# Shaping a minibinder for a roadblock/LC7 domain

The target is a roadblock/LC7 domain-containing protein from Flavobacteriaceae. Its site combines a helical surface with neighbouring strands and loops, and the binder is a 94-residue helical miniprotein.

Target sequence: MHPLLQISMIDLNKLKEETGANIVVIADKDGKIIDSINTEYSKNLALMGQAAFSMCNNLLNDISSSSLDQLIARSADNYFIVNKIKSDNLVLIASDNLSRFGLVLKYMNSINNKY

Starting binder: SKEFLERKLRYARENVKNLKRIAEASGNPKPESAARLKTAEEMAEALEKVVREAEAEGEGAVNPQEFRFVMFPIMLLFATFATRALLDEISAQQ

Structure prediction before any mutation:
């Protein structure tokens, strides 16, 4: 058997088409890139996304017994959403197009139901 | 309890590691962003010292309620900083 590949079932091209997002990164639980739309800049985002998600998860667990499923941050200029999916992989999507935030959030919420 | 303290120490160590990874990974060009990262690194070093001292003193010497009261605000600041650092990095790439 080939070494087990943790292959994401998420189609990045379809995700980009449906959301219009230009920053999409899929990473493992340690922040290592599995796939991305724009690989050269995504390594830093994957590491930082995993680190931010982990810190927020620890805080949530401290406040309650729940684990974190989704991290959302929005400023005046941009936003990101990080989802944890079943495999403990992380999906980061980010954009400076705030008018689409609601659409992107709906899409990211549907990912949790499928994966 | 013993399990509660062990969990908090594990979270504290993970958060220090993650903050250092963010500081190393960030490509911030702005001076105020660089100052924030330096402050976060100093906070990570201070937290690491608190964790090492708690481990050295053992479970009986550490008051869990007092440890939680000190550690929770620090963990909140780290999570907030990490979130802001990620927003800044996303902005720099756009």
């Amino acid at each position: 058997m080939h070494p087990l590949l943790q292959i994401s079932m998420i189609d990045l091209n379809k995700l980009k088409e449906e959301t219009g997002a230009n920053i999409v990164v899929i990473a493992d639980k340690d922040g290592k890139i599995i796939d991305s739309i724009n690989t050269e800049y995504s390594k830093n985002l994957a590491l930082m996304g995993q680190a931010a998600f982990s810190m927020c998860n620890n805080l949530l667990n401290d406040i309650s017994s729940s684990s974190l499923d989704q991290l959302i941050a929005r400023s005046a200029d941009n936003y990101f959403i990080v989802n944890k999916i079943k495999s403990d992989n992380l999906v980061l999507i980010a954009s400076d197009n705030l008018s689409r935030f609601g659409l992107v959030l709906k899409y990211m919420n549907s990912i949790n139901n499928k994966y | 309890s013993k399990e509660f303290l062990e969990r908090k120490l594990r979270y504290a160590r993970e958060n220090v590691k993650n903050l250092k990874r963010i500081a190393e990974a960030s490509g911030n060009p702005k001076p105020e962003s660089a100052a924030r990262l330096k402050t976060a690194e100093e906070m990570a070093e201070a937290l690491e010292k608190v964790v090492r001292e708690a481990e050295a003193e053992g479970e009986g010497a550490v008051n869990p309620q007092e440890f939680r009261f000190v550690m929770f605000p620090i963990m909140l600041l780290f999570a907030t900083f990490a979130t802001r650092a990620l927003l800044d990095e996303i902005s720099a790439q756009q």

All structures and binding effects here come from computation, not measurement. Each step makes replacements in the template, meaning the best design so far. Replacements are always in the binder.

## Step 1

Is L to M at position 47 predicted to improve on the template? Yes, greatly, and the variant becomes the template. Neither side chain at this helix 2 position steadily touches the target. Elsewhere, a salt bridge to target D62 shifts from binder K8 to R7, and binder E24 pairs with target K43. The effect may be indirect, since local contacts do not explain it.

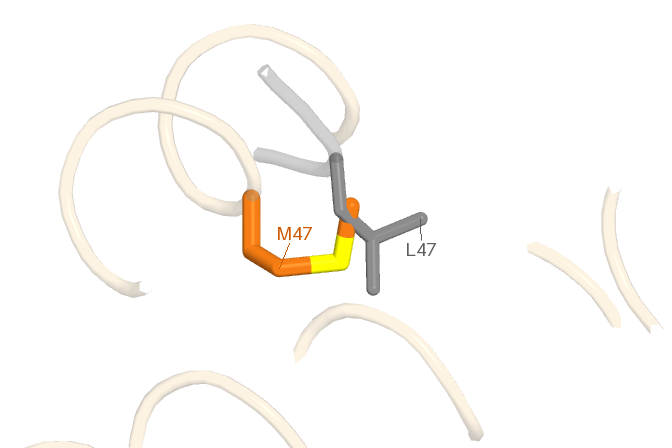
L to M at position 47, old side chain gray and new orange, with no target residue (blue in later close-ups) near enough to draw. In every panel, a dashed line is a polar contact in that particular model; the description keeps to bonds found in a majority of the models.

## Step 2

How do G to K at position 27, M to R at 75 and T to V at 83 alter the interaction? They enhance it in the prediction, and all are carried forward. The binder's loop gains packing between K27 and target N44. In helix 3, R75 trades methionine's packing on target N58 and L59 for a salt bridge to D62, while V83 meets target F80 as threonine did. No single replacement can claim the gain.

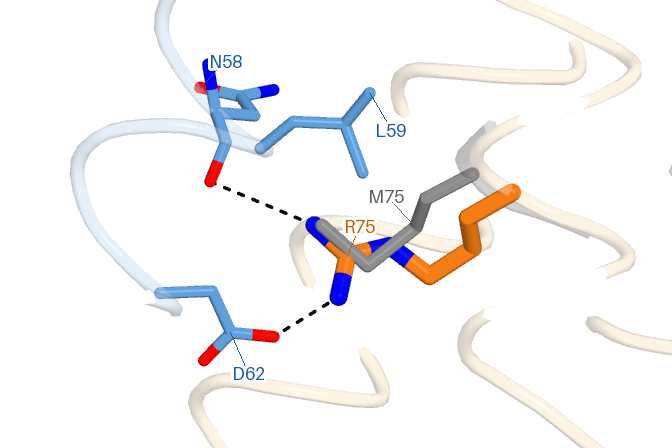
M to R at position 75, with target N58, L59 and D62.

## Step 3

What happens to binding with R to F at position 75? It is predicted to stay about level, so R75 remains. The salt bridge to target D62 disappears and the ring only grazes target L59, which suggests that this charge pair is dispensable.

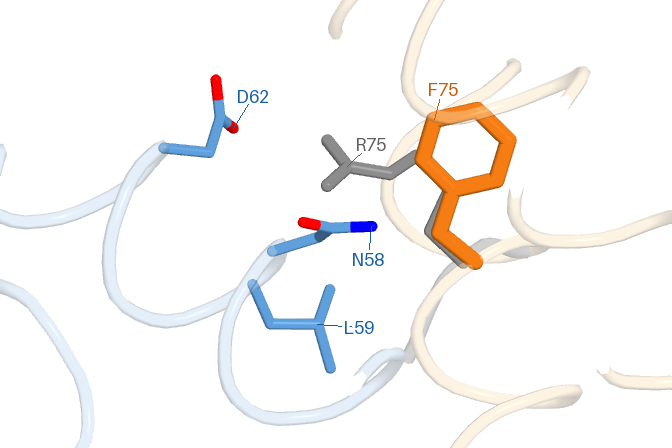
R to F at position 75, with target N58, L59 and D62.

## Step 4

Do K to G at position 27, F to W at 72 and Q to E at 93 help? No, predicted binding falls, and the template stands. Binder G27 loses touch with target N44. In helix 3, W72 keeps the packing on target L59 and I63 and adds a hydrogen bond to D62, while E93 switches its hydrogen bond from target N44 to T39. This step cannot apportion the loss.

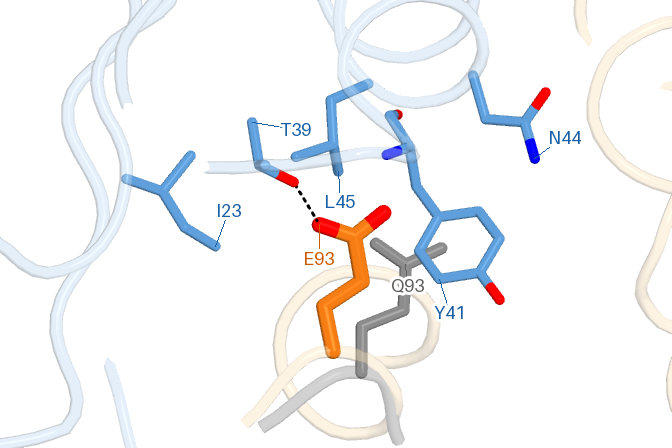
Q to E at position 93, with target Y41, N44, L45 and T39.

## Step 5

Does binding survive K to G at position 27, A to L at 79 and I to L at 90? It is predicted to weaken sharply, and the template stays. No reliable bound arrangement emerges, so the new contacts are unknown. In the template, binder K27 meets target N44, A79 meets M55, and I90 meets L45, F80 and A94. Leucine might crowd position 79 or fit poorly at 90, but neither is tested alone.

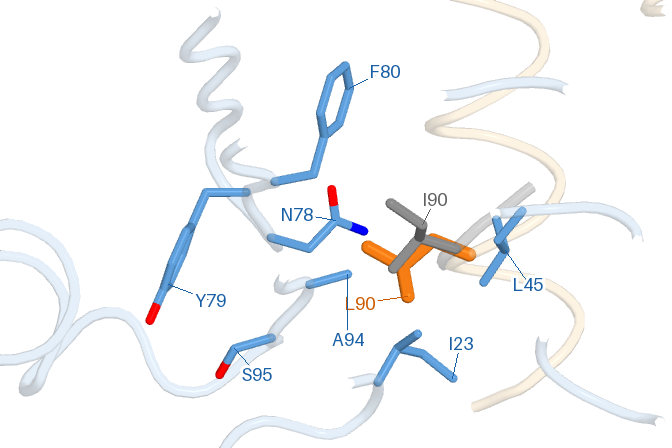
I to L at position 90, with target residues including L45, F80 and A94.

## Step 6

Is Q to E at position 93, on its own, a good idea? No, computed affinity drops, so Q93 stays. Glutamate still packs on target Y41 and L45 and reaches I23, but loses the hydrogen bond to N44. A neutral amide, which can both donate and accept hydrogen bonds, probably suits this partly greasy spot better than a charge.

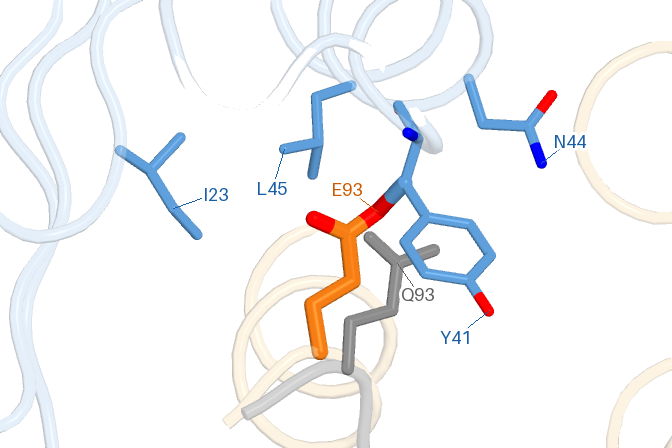
Q to E at position 93, with target I23, Y41, N44 and L45.

## Step 7

Is E to D at position 89 expected to improve on the template? No, it is a large step backward, and E89 stays. From helix 3, glutamate lies along target L45 and M48 and hydrogen-bonds to N44. Aspartate, one carbon shorter, loses that bond and most of the packing, so reach appears to matter.

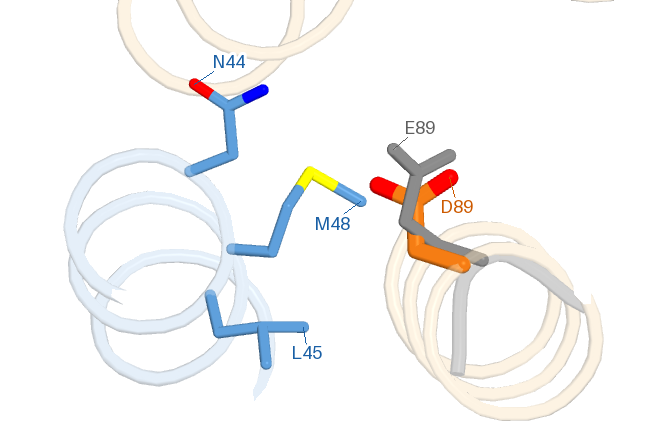
E to D at position 89, with target N44, L45 and M48.

## Step 8

How do R to S at position 75, L to I at 86 and L to M at 87 alter the interaction? They greatly diminish it in the model, and none is kept. Binder S75 loses the salt bridge to target D62, while I86 touches M48 as well as F80. Binder M87 still meets target A73 and F80, but loses leucine's packing on Y79 and backbone hydrogen bond to N78. The separate costs are unresolved here.

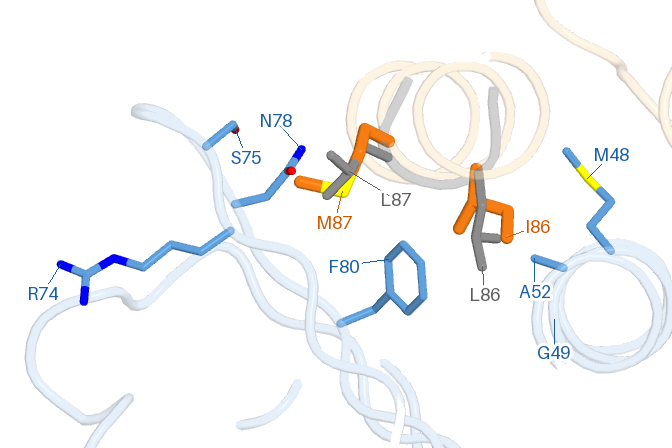
L to M at position 87 and L to I at 86, with target residues including M48, N78 and F80.

## Step 9

What happens to binding with Q to E at position 94? It is predicted to deteriorate, so Q94 stays. This terminal glutamine hydrogen-bonds to target N22 and packs on D96. Glutamate gives up both and sets its negative charge near D96, making repulsion a likely cause.

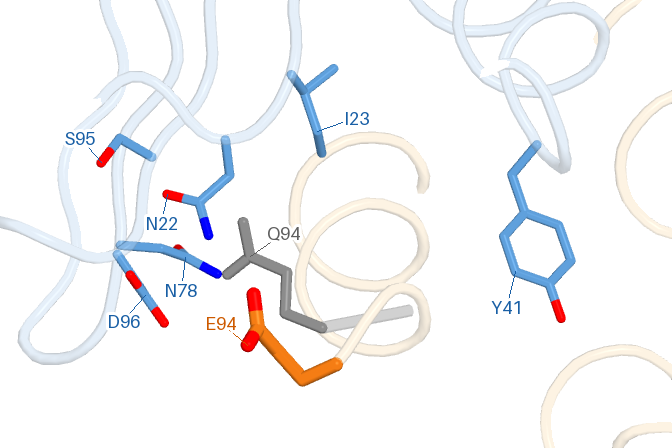
Q to E at position 94, with target residues including N22 and D96.

## Step 10

Does E to A at position 89 make the binder hold better? No, modelled binding is worse, and E89 stays. Alanine keeps contact with target M48 but reaches neither L45 nor N44. It costs less than aspartate did, perhaps because it avoids holding a charge close to these hydrophobic residues.

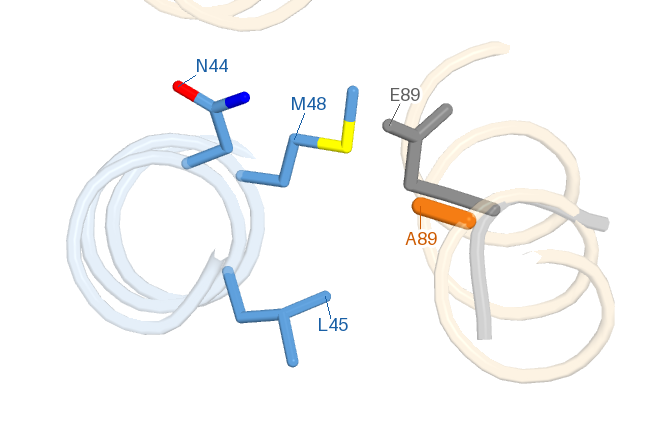
E to A at position 89, with target N44, L45 and M48.

## Step 11

Does binding survive R to Y at position 21 intact? No, it weakens greatly in the prediction, so R21 stays. From helix 1, arginine packs on target L47 and A51 and hydrogen-bonds to Q50 and the backbone of D30. Tyrosine keeps only the packing on target L47. A rigid ring apparently cannot replace a flexible stem tipped with hydrogen-bond donors.

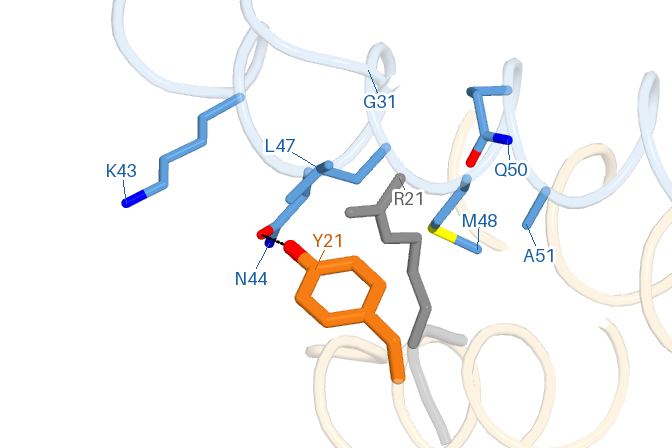
R to Y at position 21, with target residues including L47, Q50 and A51.

## Step 12

Is F to V at position 72 a good idea or a bad one? A bad one: predicted affinity drops steeply, and F72 stays. Phenylalanine covers target L59 and I63, whereas valine merely brushes L59 and D62. This hydrophobic patch seems to need a side chain large enough to span it.

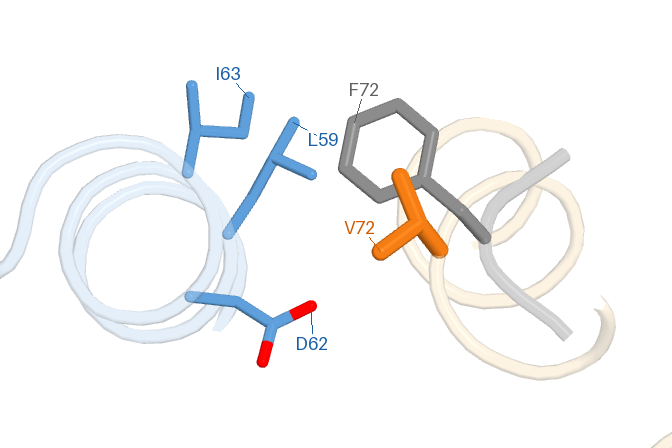
F to V at position 72, with target L59, D62 and I63.

## Step 13

Is L to F at position 86 predicted to improve on the template? No, it is far worse, so L86 stays. Leucine rests on target F80, and the ring additionally reaches L45, M48, G49 and L92. However, binder E89 and Q93 both lose their hydrogen bonds to target N44. The extra bulk may disturb how helix 3 sits.

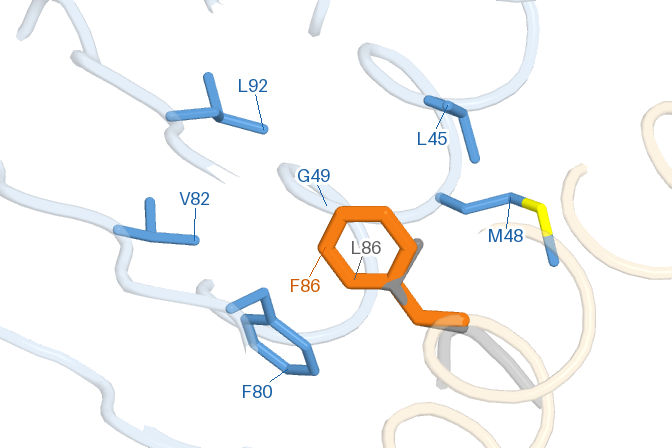
L to F at position 86, with target residues including M48, G49 and F80.

## Step 14

How does L to I at position 86 alone alter the interaction? It diminishes it in the model, though less than the combination in step 8, and L86 stays. Isoleucine keeps target F80 and adds M48, so contacts do not explain the loss. Branching next to the backbone may suit this helical position less well.

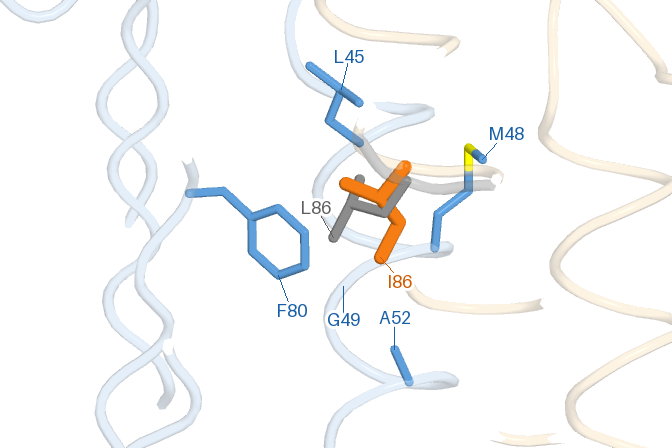
L to I at position 86, with target residues including M48 and F80.

## Step 15

What happens with N to D at position 18, A to G at 85 and L to A at 87? Predicted binding deteriorates sharply, and none is kept. In helix 1, D18 hydrogen-bonds to target Q50 and S54 but loses asparagine's packing on A51 and M55. Position 85 hardly touches target M48 either way, though glycine can loosen a helix. Binder A87 loses target A73, N78 and Y79 and only skims F80. Any of these could contribute.

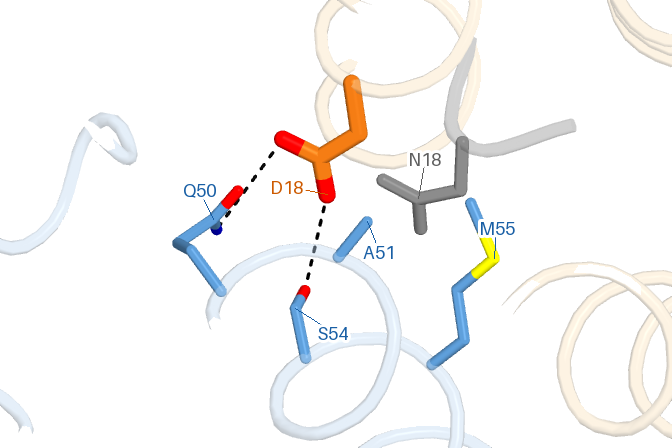
N to D at position 18, with target Q50, A51, S54 and M55.

## Step 16

Does K to Q at position 8 help? Yes, predicted binding rises, and Q8 is carried forward. This helix 1 residue exchanges its salt bridge with target D62 for a hydrogen bond, while binder R68 gains packing and a salt bridge there. Removing a competing positive charge may let that arginine settle in.

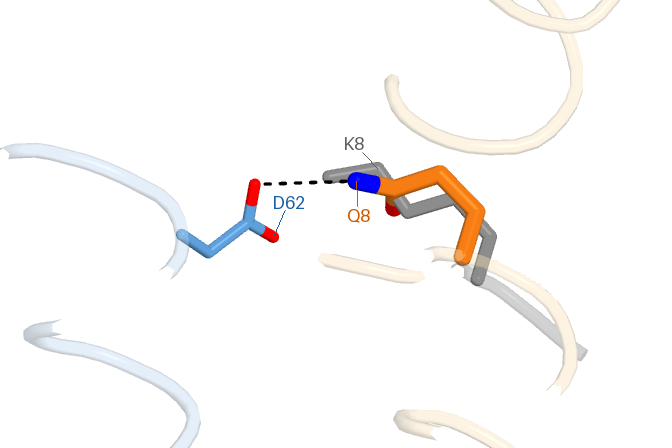
K to Q at position 8, with target D62.

## The resulting design

The best design combines the replacements from steps 1, 2 and 16. It is predicted to bind far better than the starting binder, with a confidently modelled interface.

Final binder: SKEFLERQLRYARENVKNLKRIAEASKNPKPESAARLKTAEEMAEAMEKVVREAEAEGEGAVNPQEFRFVMFPIRLLFATFAVRALLDEISAQQ

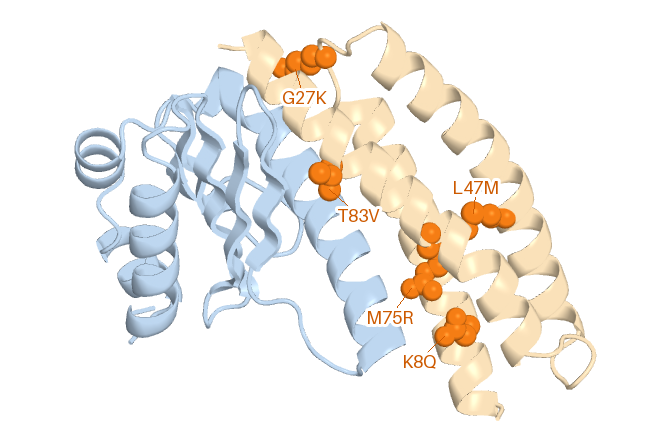
The final complex, target pale blue and binder pale orange, with side chains that differ from the start as orange spheres.

## What this target wants

The predictions favor a hydrophobic face on binder helix 3: a large side chain such as F72 over target L59 and I63, and leucine at 86 against target F80. Binder A79, V83, L87 and I90 complete this face, although they were changed only in combinations.

Around it, they favor long polar side chains that both pack and hydrogen-bond: binder R21 toward target D30 and Q50, and E89 and Q93 toward target N44. Near target D62, neutral Q8 is preferred to lysine, while position 75 accepts arginine or phenylalanine. Methionine is favored at binder position 47, despite making no steady target contact.

They disfavor shortening 72 or 89, tyrosine at 21, phenylalanine or isoleucine at 86, and glutamate at 93 or 94. More contacts alone do not ensure better predicted binding.